# Editing a minibinder against a bacterial dUTPase

The binder covered an exposed strand of the target, a largely hydrophobic patch beside it and the surrounding loops, including the N-terminal segment. The target was a bacterial deoxyuridine 5'-triphosphate nucleotidohydrolase (dUTPase), the enzyme that hydrolyses dUTP to dUMP.

Target sequence: MPHYASAGAAGADLRARLEGPVVLQPGERVMIGTGVRLEIPLGYEGQVRPRSGLAVRQGITVLNSPGTIDSDYRGEVRVPLINLGSEPVTIEPRMRIAQLVITPVPTIVFVPETEISRTDRGDGGFGSTGLR

The 88-residue minibinder met this surface with its first helix, two strands and a loop.

Starting sequence: DILERSLLESLKRRVKGKDVDLKELEKLIKKITKKLNEYNKVPALVRFDGELYIYPYFPEGMKKHSEEKEIEFEKEFEKLKKKILDLV

Predicted structure:
Amino acid sequence: MPHYASAGAAGADLRARLEGPVVLQPGERVMIGTGVRLEIPLGYEGQVRPRSGLAVRQGITVLNSPGTIDSDYRGEVRVPLINLGSEPVTIEPRMRIAQLVITPVPTIVFVPETEISRTDRGDGGFGSTGLR
Amino acid sequence: DILERSLLESLKRRVKGKDVDLKELEKLIKKITKKLNEYNKVPALVRFDGELYIYPYFPEGMKKHSEEKEIEFEKEFEKLKKKILDLV
């Protein structure tokens, strides 16, 4: 079965890597591969988002939207589709099933706090420093 | 600079154990990263069907360029991409 990465050629589209059609009943979910592997730069993440047409017309969305792809993930990009509509929907091979978006991600370092006595006028918000 | 470091680390992994001119690779990566930054693009390495691609994504939330600027970018980017992929 041929596999094509629309992200490698055209940008945003992810297509189903399937041997044959898959019918998704109302309320049912399915994990569908794309055949695509990414190396995303540090400071960015990929997001797997639903296609608006599938969402509006057929109630198909990405179950874990926005499906995060961390910069260190090297596995196949897979899309968990769910049918929130009232009719069965057929997912065809090579059908566009999601879109890939690259977005900046700031990294926050959480530091355990062993003492809170180090305060000044900026930290209290409304209570601890007497804000007006 | 984050893009330069990320791309360099990724491509160094792919050429590990190969006889590759790392100084030339680093020079080319600096050039392509400068071009990417100039056009608000982010490089992702894409593997599909055994092939390697360097795809210049336009991150969400950035200001879009004119069609003329996109054509200019593509012309310059493809030259640098080819040199890098030929080296690795």

None of these binders was made or assayed, so all structures and binding effects are computed predictions. Each design was built on, and compared with, the best one so far, called the parent.

## 1. V42Y

The edit V42Y enlarged a valine in the binder's first strand that rested against target P41 and Y44. Predicted affinity decreased, and the parent was kept. The variant could not be placed reliably on the target, leaving no new contacts to interpret. The ring may have been too large for the space that valine occupied.

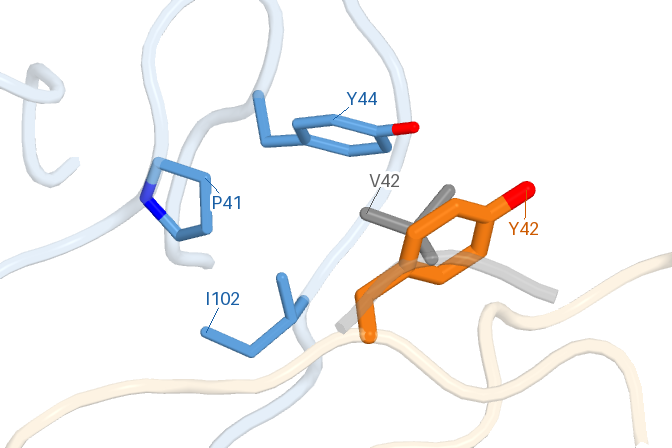
Binder edit V42Y is shown with the old side chain in gray, the new one in orange and target P41, Y44 and I102 in blue. These views use one predicted model apiece and draw its polar contacts as dashes; a bond that most other predictions lack is treated as absent in the text.

## 2. F58R

F58R replaced a binder loop phenylalanine that had no consistent contact with the target. This design was predicted to bind better and became the parent. The arginine donated a hydrogen bond to the backbone of target G8, while binder R47 gained a salt bridge to target E39 and binder F48 reached target P2. A long polar side chain probably suited the exposed loop backbone better than a ring with no donor.

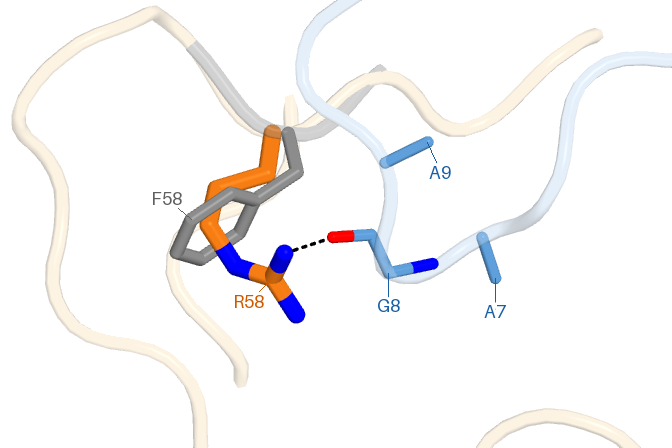
Binder edit F58R is shown with target A7, G8 and A9.

## 3. P43R and F48Y

Two edits came together in the binder's first strand: P43R, where proline grazed target E39 and P41, and F48Y, where phenylalanine lay against target M1, P2, G35 and V36. Predicted affinity fell sharply, and neither was retained. No dependable binding mode emerged. Either the loss of proline's rigidity or the burial of a hydroxyl could have been costly, but the effects could not be separated.

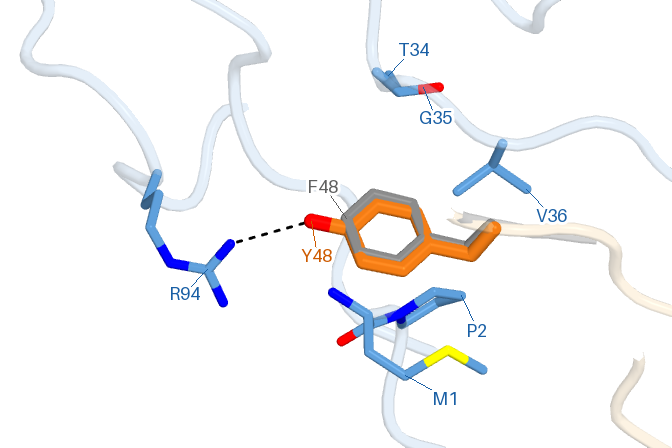
Binder edit F48Y appears among target M1, P2, T34, G35, V36 and R94.

## 4. R47Y

R47Y changed a first-strand arginine that lay against target R37, paired with its backbone and formed a salt bridge with target E39. Predicted affinity increased, and the edit was carried forward.

Tyrosine preserved the contacts with R37, leaned on E39 and hydrogen-bonded to it. Binder D49 gained a salt bridge to target R17, although binder L3 and F48 lost touch with target Y44 and P2, respectively. A neutral ring may have fitted this mixed-charge surface because it could engage E39 without putting another positive charge beside R37.

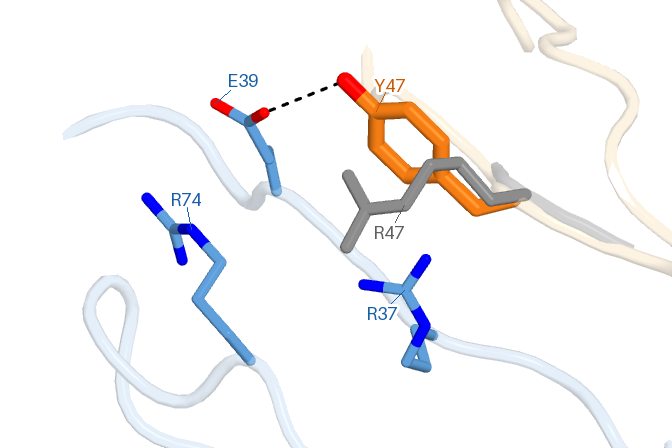
Binder edit R47Y is drawn with target R37, E39 and R74.

## 5. A44V

In the same strand, A44V enlarged an alanine that only brushed target E39 and P41. The design was predicted to bind better and took over as parent. Valine reached target I102, and binder Y57 settled against target L100. The branched side chain probably filled spare room at the hydrophobic patch, and valine's preference for strands may also have helped.

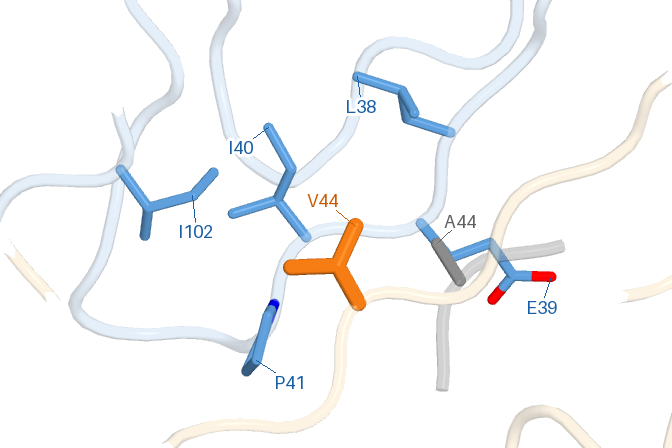
Binder edit A44V is shown with target L38, E39, I40, P41 and I102.

## 6. F48P and P59S

F48P removed the binder ring lying on target R17, G35 and V36, while P59S replaced a loop proline seated against target Y44 and P104. The pair was predicted to bind far worse and was dropped.

Binder P48 contacted only target M1, S59 made just glancing contacts, and the D49 salt bridge to target R17 disappeared. New contacts from binder L3, S6 and V42 did not compensate. Both edits reduced packing, and proline may also have distorted the strand, so neither could be blamed alone.

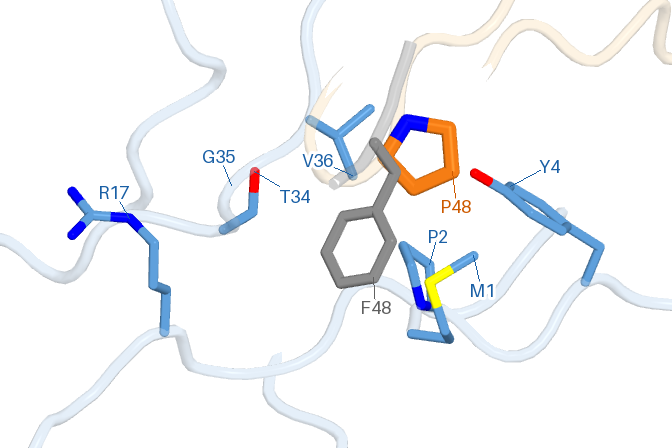
Binder edit F48P appears with target M1, P2, Y4, R17, T34, G35 and V36.

## 7. V44Y

V44Y put an aromatic ring where the binder's valine touched target I102. There was a large decrease in predicted affinity, so valine stayed. Tyrosine still met I102, and it both contacted and hydrogen-bonded to target Y4. However, binder Y57 lost target L100, and binder E60 lost its salt bridge to target R49 and its contact with V101. The bulky ring seemed to wedge the neighbouring interface apart.

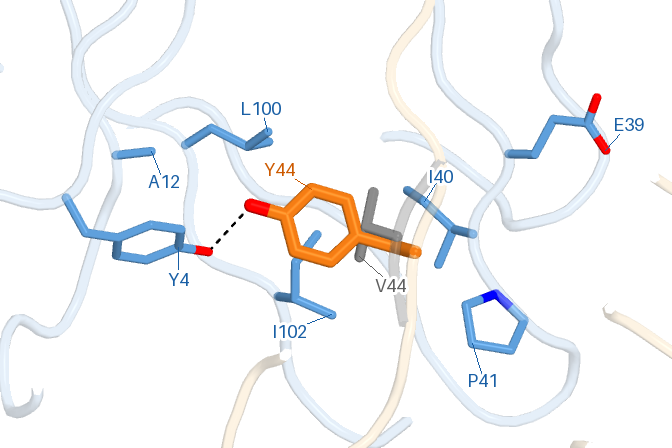
Binder edit V44Y is shown with target residues including Y4, A12, L100 and I102.

## 8. R13A

R13A shortened an arginine in the binder's first helix that formed a salt bridge with target E39 but also lay near target R74. Predicted affinity was essentially unchanged, and the parent was kept. Alanine made no lasting contact with the target. Losing an attraction and a repulsion together may have left little net effect.

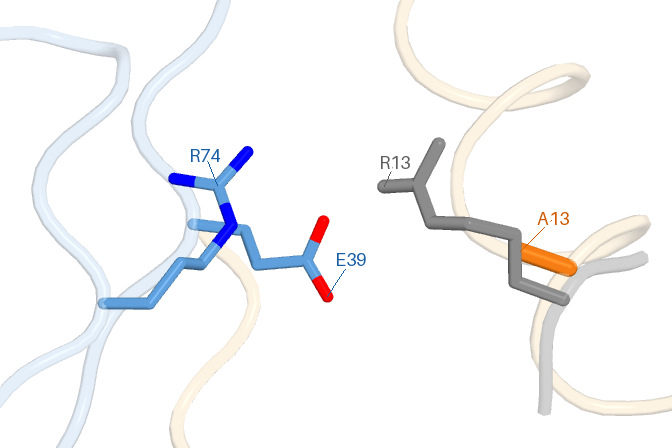
Binder edit R13A is drawn with target E39 and R74.

## 9. E60I

E60I replaced a binder loop glutamate that formed a salt bridge with target R49, touched V101 and hydrogen-bonded backbone to backbone with I102. The design was predicted to bind about as well as the parent and was not adopted. Isoleucine kept the backbone bond and lay against target V101 and T103, while binder V42 lost target P41. Added nonpolar contact plausibly offset the missing salt bridge.

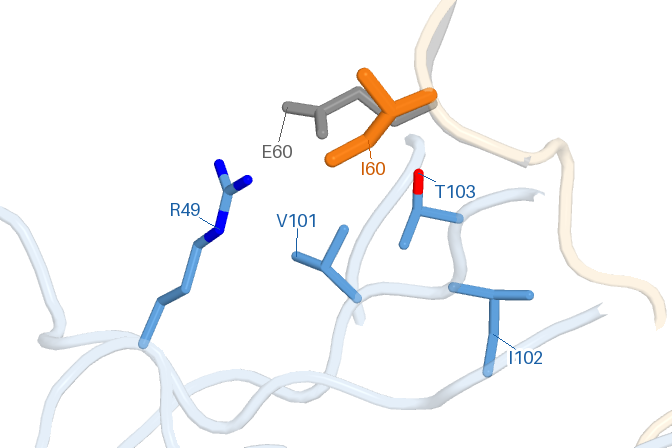
Binder edit E60I appears with target R49, V101, I102 and T103.

## 10. Y55K and Y57F

Both edits fell in the binder's second strand: Y55K, where tyrosine skimmed target G11 and A12, and Y57F, where it rested on target L100 and I102. Predicted affinity rose, and both passed into the new parent.

Binder K55 had no persistent partner, whereas F57 kept the old contacts and added target A12. Binder V44 gained target L38, and binder V42 lost target P41. Removing the hydroxyl at position 57 may have let the ring sit better on a nonpolar surface, but neither edit was tried alone.

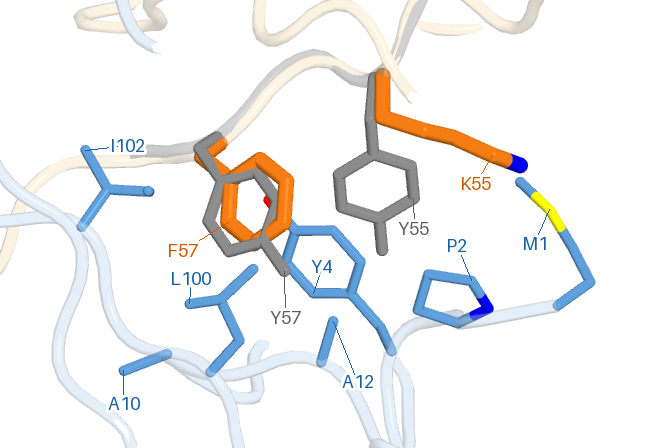
Binder edits Y57F and Y55K are shown with target residues including Y4, A12, L100 and I102.

## 11. Y53R

Y53R changed a second-strand tyrosine with no regular partner on the target. It made no appreciable difference to predicted affinity and was left behind. Arginine only brushed target M1, and binder F48 and D49 both lost their interactions with target R17. Those interactions were apparently dispensable in this design.

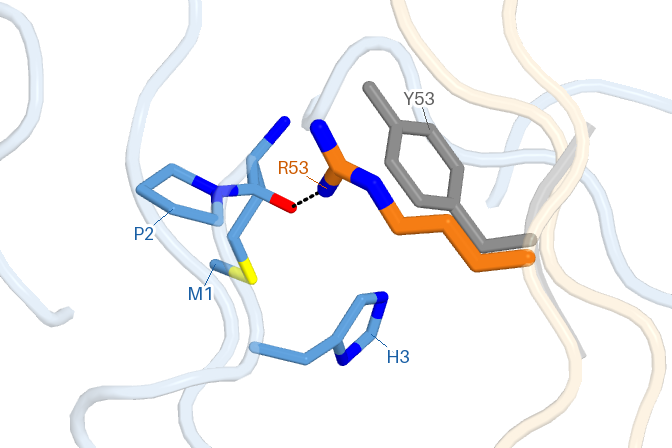
Binder edit Y53R is drawn with target M1, P2 and H3.

## 12. V46D

V46D introduced a charge where a first-strand valine sat against target L38. The design was predicted to bind worse, and the parent stood. Aspartate still touched L38, while binder F48 lost target R17. The likely cost was stripping water from a carboxylate beside a leucine that offered no polar partner. Aspartate is also a poor strand former.

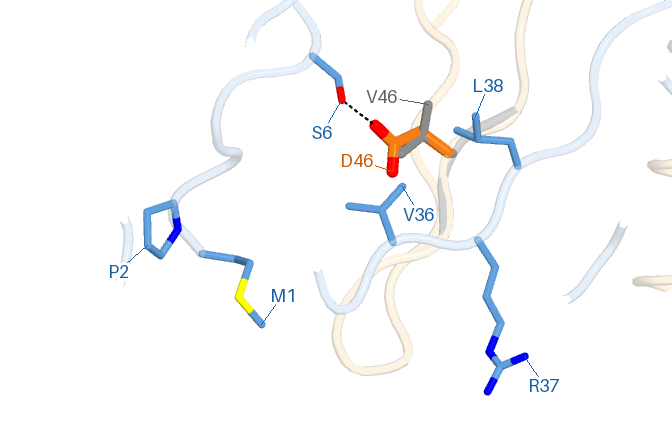
Binder edit V46D appears with target M1, P2, S6, V36, R37 and L38.

## 13. F57L and K64I

F57L replaced the binder ring covering target A12, L100 and I102, and K64I changed a loop lysine that grazed target G8. Predicted affinity decreased, so both were discarded.

Leucine contacted target Y4 and I102 but no longer A12 or L100, and isoleucine stayed marginal at G8. Binder P43 gained target P41, while binder F48 lost target R17. Poorer coverage of the hydrophobic patch was a plausible cause, although a cost from K64I could not be excluded.

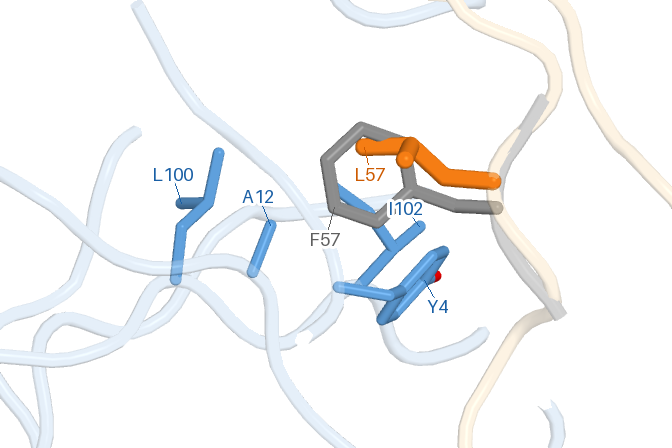
Binder edit F57L is shown with target Y4, A12, L100 and I102.

## 14. P43K

P43K replaced the first-strand proline that lightly touched target E39 and P41. Predicted affinity dropped steeply, and proline was retained. Lysine only skimmed P41. Binder V42 regained that residue, but binder Y47 lost its hydrogen bond and packing with target E39, and binder F48 lost target R17. Proline's own contacts did not explain so large an effect; it may have held the strand in a shape that positioned its neighbours.

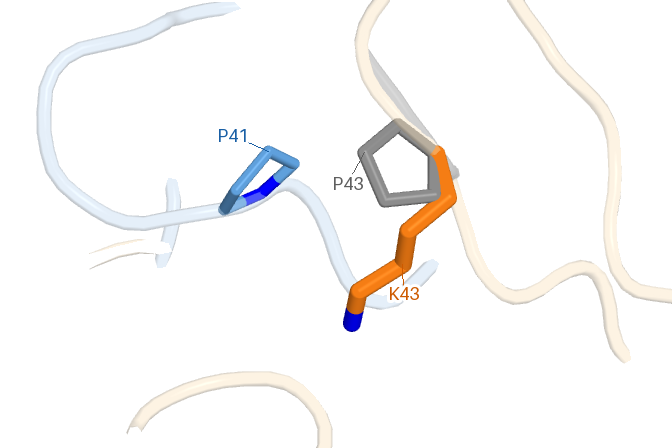
Binder edit P43K is drawn with target P41.

## 15. L3K

Near the start of the binder's first helix, L3K replaced a leucine that leaned on target P41. Predicted binding stayed about level, and the parent remained. Lysine lay against target Y44 instead, binder V42 and P43 closed on target P41, and binder F48 lost target R17. At this edge, lysine could probably pack with its aliphatic stem while leaving its charge in water.

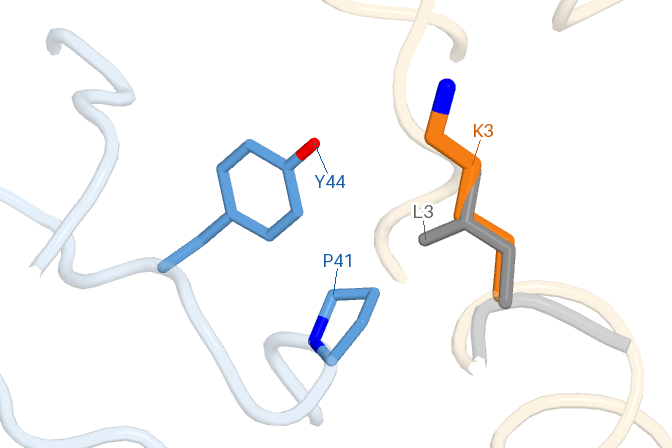
Binder edit L3K appears with target P41 and Y44.

## 16. P43M and F48E

P43M changed the binder proline bordering target E39 and P41, and F48E replaced the ring contacting target M1, R17, G35 and V36. The design was predicted to bind worse and was set aside.

Methionine made only the same faint contacts as proline. Glutamate kept target M1 and V36, hydrogen-bonded to the M1 backbone and formed a salt bridge with target R94. Binder V42 and F57 also gained target P41 and G11, respectively. These additions apparently did not make up for losing the ring, the proline or both.

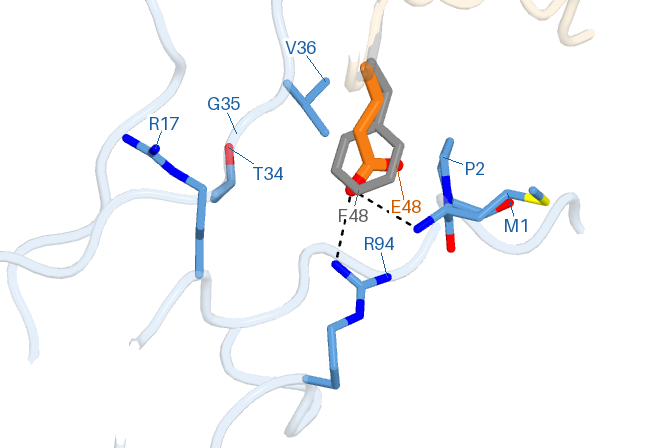
Binder edit F48E is shown with target M1, P2, R17, T34, G35, V36 and R94.

## The final design and what the target wants

The best overall was design 10, which carried F58R, R47Y, A44V, Y55K and Y57F. It was predicted to bind far better than the start, and its interface was modelled with confidence.

Final sequence: DILERSLLESLKRRVKGKDVDLKELEKLIKKITKKLNEYNKVPVLVYFDGELYIKPFRPEGMKKHSEEKEIEFEKEFEKLKKKILDLV

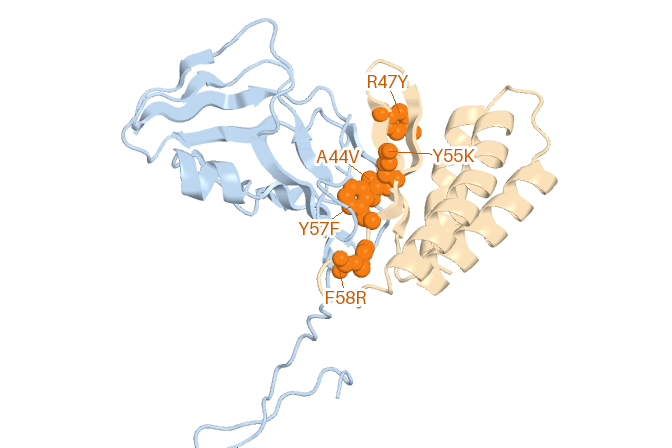
The final complex is shown with the target in pale blue, the binder in pale orange and the side chains that differ from the start as orange spheres.

The predictions favored a binder strand paired through the backbones of L45 and Y47 with target E39 and R37. Along that strand, they preferred compact hydrophobic side chains at positions 42, 44 and 46, facing target Y44, I102 and L38, and tyrosine over arginine at 47. They also favored proline at 43 despite its slight contact.

Around this core, the best design set binder F48 against target G35 and V36, F57 against target A12, L100 and I102, and P59 against target Y44 and P104, although these positions were varied only in paired edits. Arginine was favored over phenylalanine at binder position 58, even though its hydrogen bond was not among the final contacts. Position 60 accepted glutamate or isoleucine, both keeping the backbone bond to target I102, and positions 3, 13 and 53 tolerated the edits tried.

The predictions argued against a ring as large as tyrosine at binder position 42 or 44, a carboxylate at 46, and replacing P43. New hydrogen bonds or salt bridges did not ensure higher predicted affinity when the surrounding packing suffered.